User: A phenylalanine lies at the end of a strand in the binding site of this target, a MaoC-like domain-containing protein from Hyphomicrobiales. How does the minibinder meet it?

Target: MSKRAYATGDVLFETTLLPTGRARVAQFSQATEDPNPIHVDDAFAARAGFKTVLQQGPMTTAQFARLLSDVVGAPALRVLDVTFTAPVYPEDSLTLRAEVTATSPRLACALSARKSDGTETARGIAELEVG

Starting binder: QFRERRLRMRREDGKLIVTATDLETGISLTVIAEDEDSKEDLIDALGRLEYAIATGKPTSENTEDFKDWFKEELF

Predicted starting complex, target first:
Amino acid sequence: MSKRAYATGDVLFETTLLPTGRARVAQFSQATEDPNPIHVDDAFAARAGFKTVLQQGPMTTAQFARLLSDVVGAPALRVLDVTFTAPVYPEDSLTLRAEVTATSPRLACALSARKSDGTETARGIAELEVG
Amino acid sequence: QFRERRLRMRREDGKLIVTATDLETGISLTVIAEDEDSKEDLIDALGRLEYAIATGKPTSENTEDFKDWFKEELF
């Protein structure tokens, strides 16, 4: 019985997430003891040039990990490397996508997160040990 | 105004190695954690590194609230 075959260009997932919401953004800051007011204080965020508080980048990283694990299994994830390129607001609905870029020596994929208007908020790579 | 940051995680020899980088300054912080549960290790590493980058301080010992939040809300 052959292992599951992957090919360059395969889309492992393309998933639109519900907005995180201010409550969960605040919970994340509290849980991480993050003193940065930009995640919980609209006036501070406005002075920094943003329309509202910002969502934390690692929340997007966690969603990539979850979606990859759903497709290939959690033990398979060997590398997850994400760069955050634009602000995410709690009301934003992000589309997360993974596309296979190599099948050897490991399964590798390119990652992206985009707002509904097409703005990229994160990009990255993952490497997976499958089979 | 928006500072691009990179978060790289890899598994090697039963360990989870997590590096966070501020791309404007090039400052990086690396945490190495034992891999007993890949979800819990990932959550722990994210919380510790995000806190360290945001504050310039060592990782918080109070990462259990972060783990619980991730388990209940995202995983």
């Amino acid at each position: 019985m052959s292992k599951r075959a992957y090919a360059t260009g395969d889309v492992l997932f393309e998933t639109t997430l519900l907005p995180t919401g201010r409550a969960r953004v605040a919970q994340f800051s509290q849980a991480t003891e993050d003193p940065n007011p930009i995640h919980v204080d609209d006036a501070f965020a406005a002075r920094a040039g943003f329309k509202t508080v910002l969502q934390q980048g690692p929340m997007t990283t966690a969603q990539f990990a979850r979606l990859l694990s759903d497709v290939v299994g959690a033990p398979a994830l060997r590398v997850l490397d994400v760069t955050f390129t634009a602000p995410v607001y709690p009301e934003d609905s992000l589309t997360l996508r993974a596309e296979v870029t190599a099948t050897s020596p490991r399964l590798a994929c390119a990652l992206s997160a985009r707002k509904s208007d097409g703005t990229e908020t994160a990009r990255g790579i993952a490497e997976l040990e499958v089979g | 105004q928006f500072r691009e940051r990179r978060l790289r995680m890899r598994r090697e020899d039963g360990k989870l190695i997590v590096t966070a980088t501020d791309l404007e300054t090039g400052i990086s912080l690396t945490v190495i954690a034992e891999d007993e549960d890949s979800k819990e290790d990932l959550i722990d590493a994210l919380g510790r590194l995000e806190y360290a980058i945001a504050t310039g301080k060592p990782t918080s010992e109070n990462t259990e609230d972060f783990k619980d939040w991730f388990k209940e809300e995202l995983f």

Model: The binder's first strand pairs with the target's from Arg78 to that residue, Phe84, while its helices face the target's Phe28 and Pro58. All structures and binding effects here are computed predictions, not laboratory measurements.

User: Binder Arg8 forms a salt bridge with target Asp81, and Tyr51 rests on target Pro35. Is the R8V, Y51R variant predicted to bind more strongly?

Model: Yes, and it becomes the reference, the design to beat. The binder repositions, with Val8 against Asp81 and Arg51 lacking a stable partner. Valine suits strands, which may help, but neither replacement is tested alone.

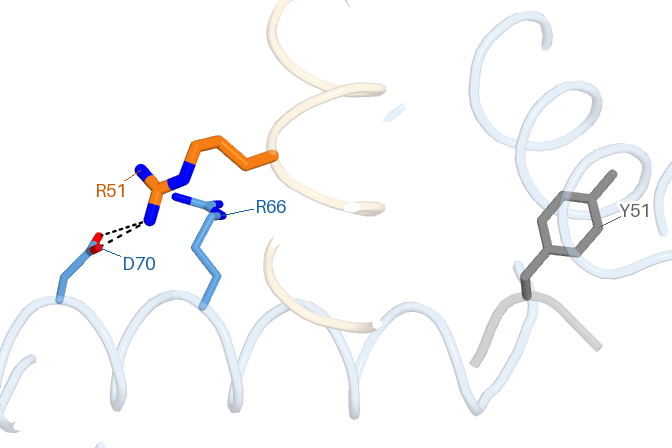
Y51R with target Arg66 and Asp70, showing the old side chain in gray, the new in orange and target residues in blue. These views use one predicted model apiece and draw its polar contacts as dashes; the description keeps to bonds found in a majority of the models.

User: Val8 touches target Asp81, and Arg10 target Val79. What is the predicted net effect of V8E with R10A?

Model: A large loss. Glu8 probably repels Asp81, while little Ala10 only grazes Arg78 and Val79.

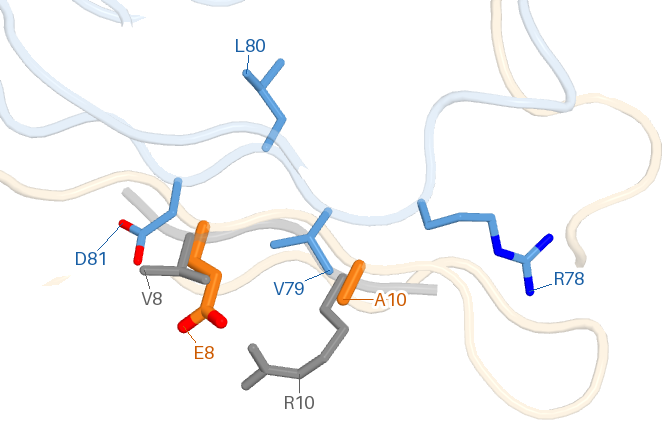
V8E and R10A with target Arg78 through Asp81.

User: Arg6 pairs with target Asp81, while Gly47 has no lasting contact. Does R6I with G47Y retain, exceed or fall short of the reference's predicted binding?

Model: It falls short. Ile6 meets Thr83, and Tyr47 meets Phe28 and Pro58. The lost salt bridge or the added bulk could be responsible.

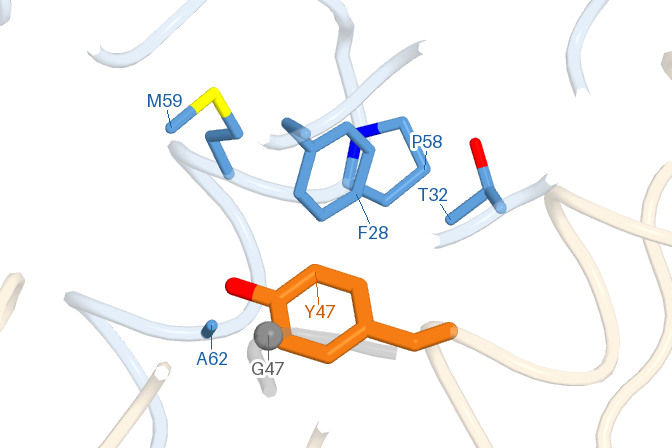
G47Y with target Phe28, Pro58 and Met59.

User: Lys39 has no regular target partner. Is predicted binding better after K39L, or not?

Model: Not better; essentially unchanged. Leu39 brushes the target's Ala65 and Ser69, perhaps too lightly to matter.

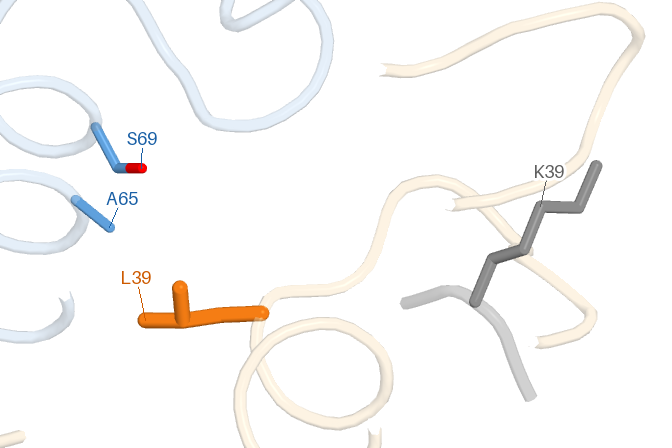
K39L with target Ala65 and Ser69.

User: Leu46 lies against target Ala62. Is the L46K variant a stronger binder in the model?

Model: No, it binds about as well. Lys46 reaches Asp34 and Pro58 as the binder shifts. Its salt bridge to Asp34 may only offset the lost hydrophobic contact.

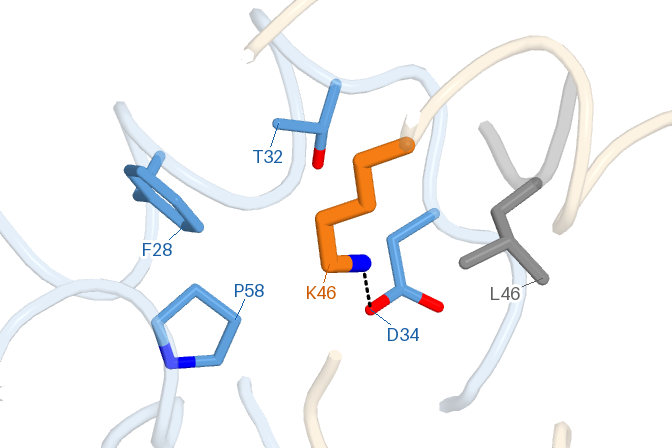
L46K with target Asp34 and Pro58.

User: Arg5 hydrogen-bonds to target Phe84, backbone to backbone. What net effect is expected from R5L?

Model: A gain, making this the reference. Leu5 keeps the same bond and the binder settles differently, but the contacts do not explain the improvement.

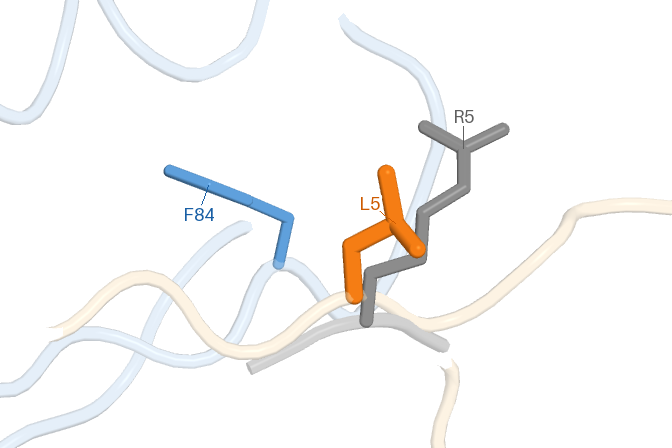
R5L with target Phe84.

User: Glu4 rests on target Thr85. How does E4D compare with the reference in predicted binding?

Model: It retains it. The shorter Asp4 only skims Phe84, suggesting that the Thr85 contact is dispensable.

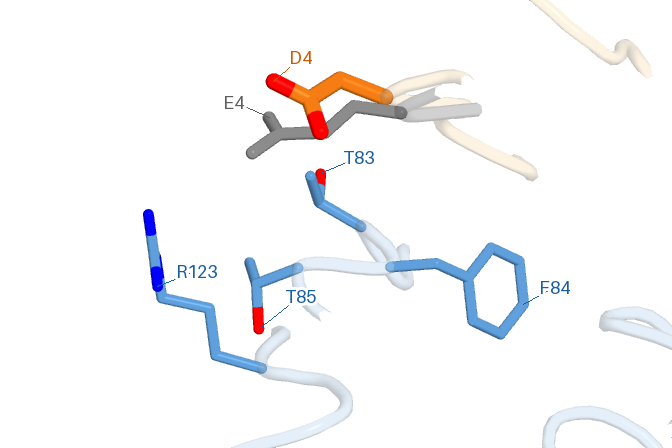
E4D with target Phe84 and Thr85.

User: Leu7 nestles among target Pro58, Thr61 and Phe84, and Leu74 grazes Phe28 and Ala62. Is modelled binding better after L7F with L74M?

Model: No, worse. Phe7 keeps its backbone bond to Val82 but loses Thr61, and Met74 has no stable contact. The ring may fit poorly, though either replacement could be the cause.

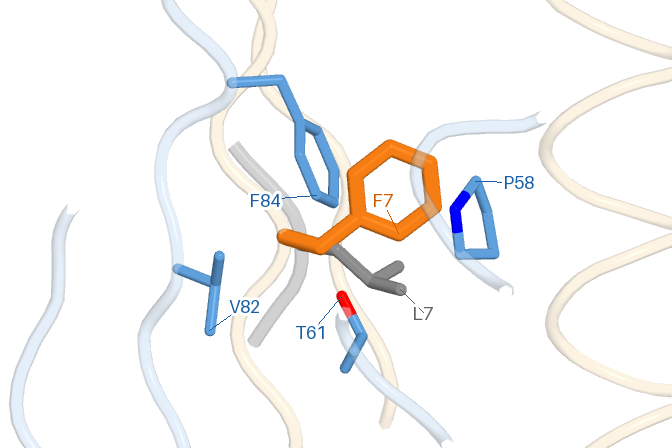
L7F with target Pro58, Thr61, Val82 and Phe84.

User: Phe2 covers target Phe84 through Pro87, Arg3 brushes Phe84, and Asn62 has no steady partner. Is the F2L, R3S, N62I variant predicted to be stronger?

Model: No, about the same. None of the new residues holds a target contact, so Phe2's broad footprint seems to contribute little.

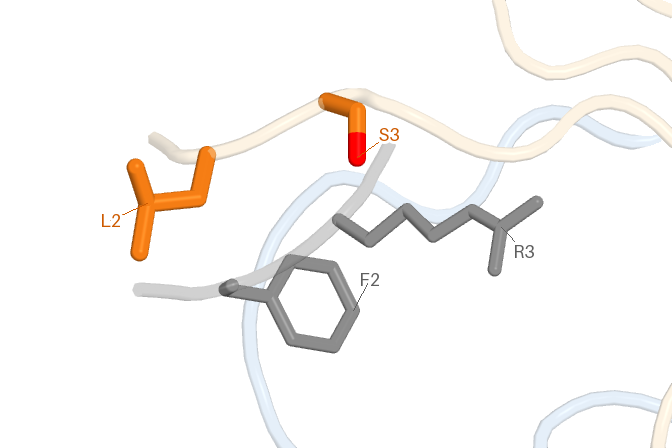
F2L and R3S, with no target residue close enough to draw.

User: Phe2 covers that same patch, Glu4 touches target Thr85, and Glu61 skims Glu33. What is the computed net effect of F2L, E4K and E61D?

Model: A large loss. The binder moves: Leu2 meets Phe50, Ala86 and Pro87, Lys4 grazes Phe84, and Asp61 loses touch. Binder Arg51 also loses a salt bridge it had formed with Glu33. Since F2L was tolerated before, the charge reversal at position 4 is a plausible but unproven cause.

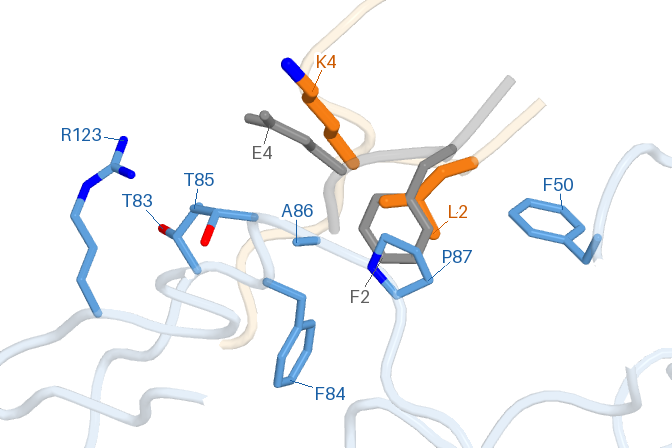
F2L and E4K with target Phe50, Phe84, Pro87 and Arg123.

User: Phe66 grazes target Ala31, Phe70 lies on Phe28, and Leu74 brushes Phe28 and Ala62. Where does F66H, F70Y, L74T stand against the reference's predicted binding?

Model: It matches it. His66 has no lasting partner, Tyr70 moves to Asn36, and Thr74 skims Asn36, Ile38 and Leu54. This end of the binder appears adaptable.

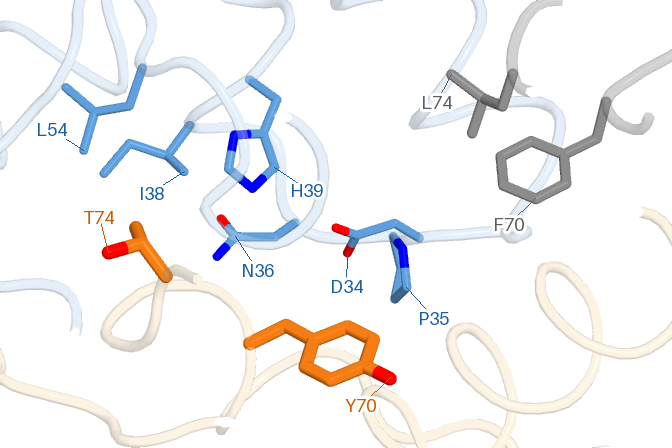
L74T and F70Y with target Asn36, Ile38 and Leu54.

User: Asp37 makes no stable contact, and Leu46 now only grazes target Phe28 and Pro58. Is predicted binding better after D37G with L46F?

Model: Better, yes, and this becomes the reference. With the binder repositioned, Phe46 sits against Thr61, Ala62, Ala65 and Leu80, and Gly37 brushes Ala74 and Pro75. The ring plausibly fills space over the small alanines, though the glycine may contribute too.

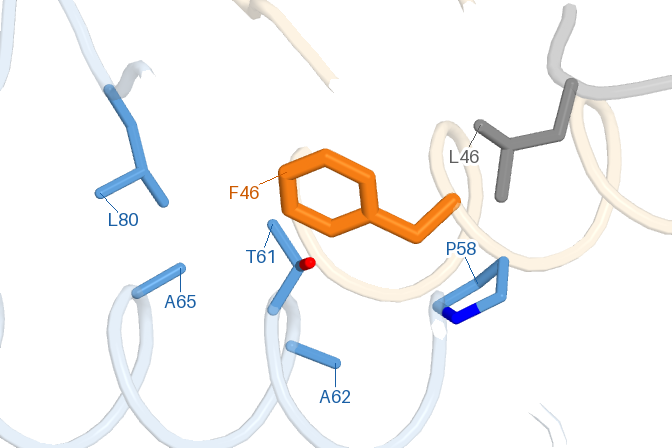
L46F with target Thr61, Ala62, Ala65 and Leu80.

User: Met9 spans target Leu77, Val79 and Leu80, while Leu42 skims Ala65, Ser69 and Leu77. Is the M9L, L42E variant expected to bind more strongly?

Model: No, more weakly. Leu9 keeps only the backbone bond to Leu80, and Glu42 brings charge near Ala65 and Leu77. Both could compromise this nonpolar patch.

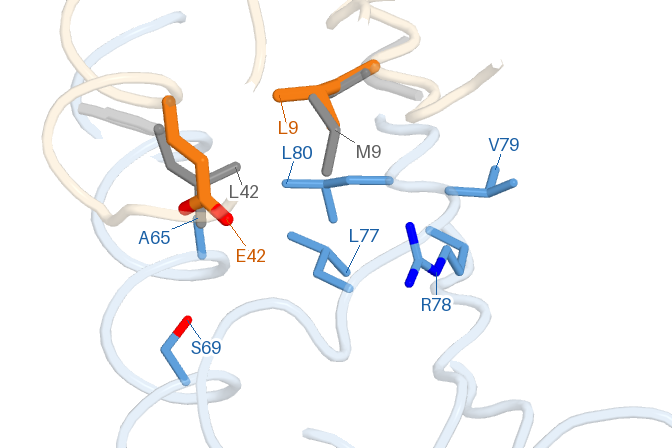
M9L and L42E with target Ala65, Leu77, Val79 and Leu80.

User: Glu4 touches target Thr85. Glu50 lies against Phe28, Thr32, Gln56 and Pro58, near the negative Asp34. What net effect is predicted for E4D with E50H?

Model: Essentially none. Asp4 again skims Phe84, while His50 keeps that packing and hydrogen-bonds to Asp34. Fit may matter more here than relieving repulsion.

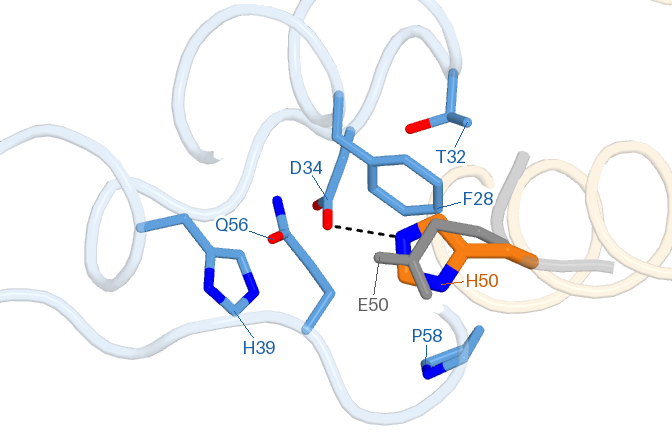
E50H with target Phe28, Thr32, Asp34, Gln56 and Pro58.

User: Lys39 now touches target Ser69 and pairs with Asp70; Phe66 and Glu72 lack steady partners. How does K39L, F66V, E72G compare with the reference's modelled binding?

Model: It exceeds it and becomes the reference. Leu39 lies on the target's Ala65 and Arg66, Val66 meets Phe28, and Gly72 grazes Arg66. K39L alone was neutral earlier, so the gain may reflect the other replacements or its changed surroundings.

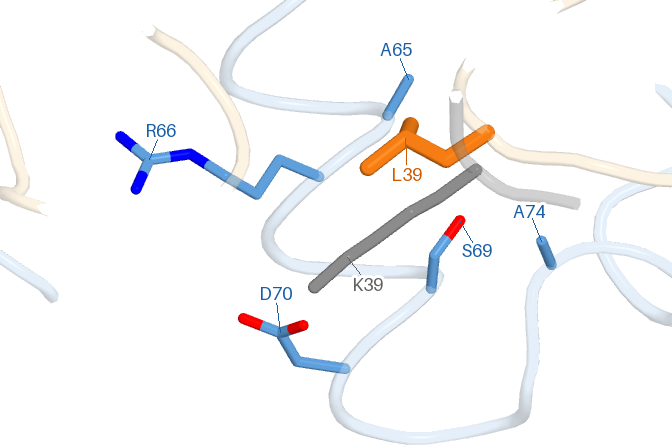
K39L with target Ala65, Arg66, Ser69 and Asp70.

User: Glu4 touches target Thr85, while Arg11 lies along Arg78 and hydrogen-bonds to the backbones of Ala74 and Arg78. Is predicted binding better after E4Q with R11K?

Model: No, far worse. Gln4 keeps Thr85. Lys11 stays paired with Arg78 but trades Ala74 for Leu77, and the displaced binder's Met9 loses packing. Arginine's forked hydrogen-bonding tip may be important, although losing Glu4's charge could also matter.

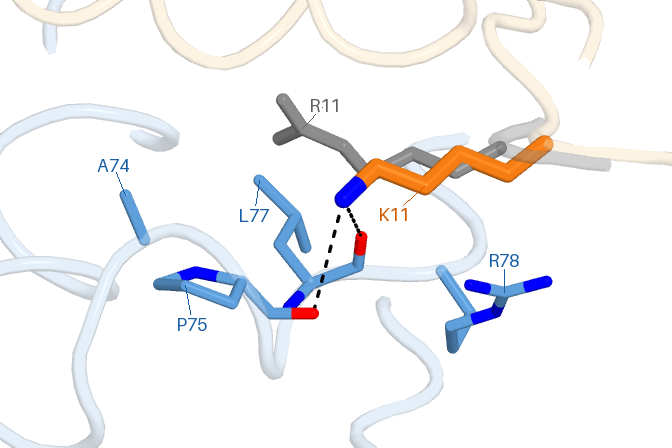
R11K with target Ala74, Leu77 and Arg78.

User: Arg10 rests on target Val79. Glu50 contacts Phe28, Thr32, Asp34, Gln56 and Pro58, and hydrogen-bonds to His39. Is the R10E, E50K variant a stronger binder by prediction?

Model: No, a weaker one. Glu10 only brushes Arg78 and Val79. Lys50 gains a salt bridge to Asp34 but otherwise keeps just Pro58, so lost packing may outweigh the new attraction.

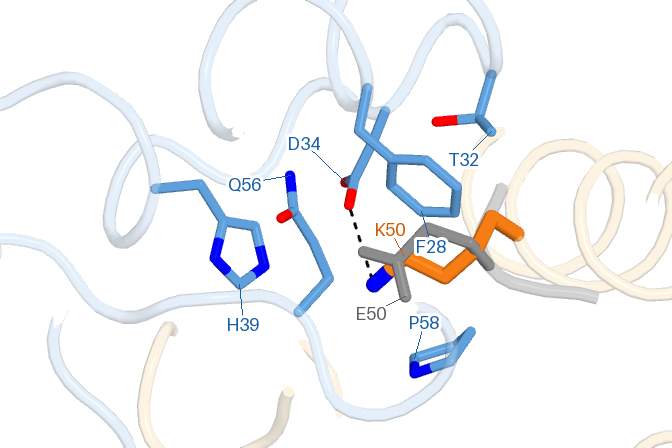
E50K with target Phe28, Asp34, His39 and Pro58.

User: Which design is best overall?

Model: The one carrying R5L, R8V, D37G, K39L, L46F, Y51R, F66V and E72G. It is predicted to bind far better than the start, with a confidently modelled interface.

Final binder: QFRELRLVMRREDGKLIVTATDLETGISLTVIAEDEGSLEDLIDAFGRLERAIATGKPTSENTEDVKDWFKGELF

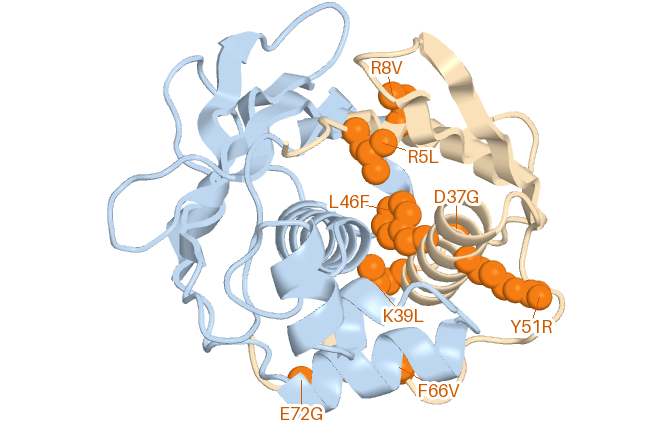
The final complex, with the target pale blue, the binder pale orange and changed side chains as orange spheres.

User: What does this target want from a binder?

Model: The predictions favor a strand paired with the target's Arg78 to Phe84 through binder positions 5, 7, 9 and 11. They favor leucine at 5 and 7, flexible methionine at 9, small valine at 8, and arginines at 6, 10 and 11, facing Asp81, Val79 and the backbone near Ala74.

On the binder's helix, they favor an aromatic at 46 and leucine at 39 around target Ala65, and glutamate or histidine at 50 against Phe28 and Pro58. Binder positions 2, 70 and 74 appear more forgiving.

They disfavor acids at 8, 10 and 42, bulky rings at 7 and 47, lysine at 11 and 50, and removing the negative charge at 4. Most of these preferences come from combined replacements, so each remains an inference.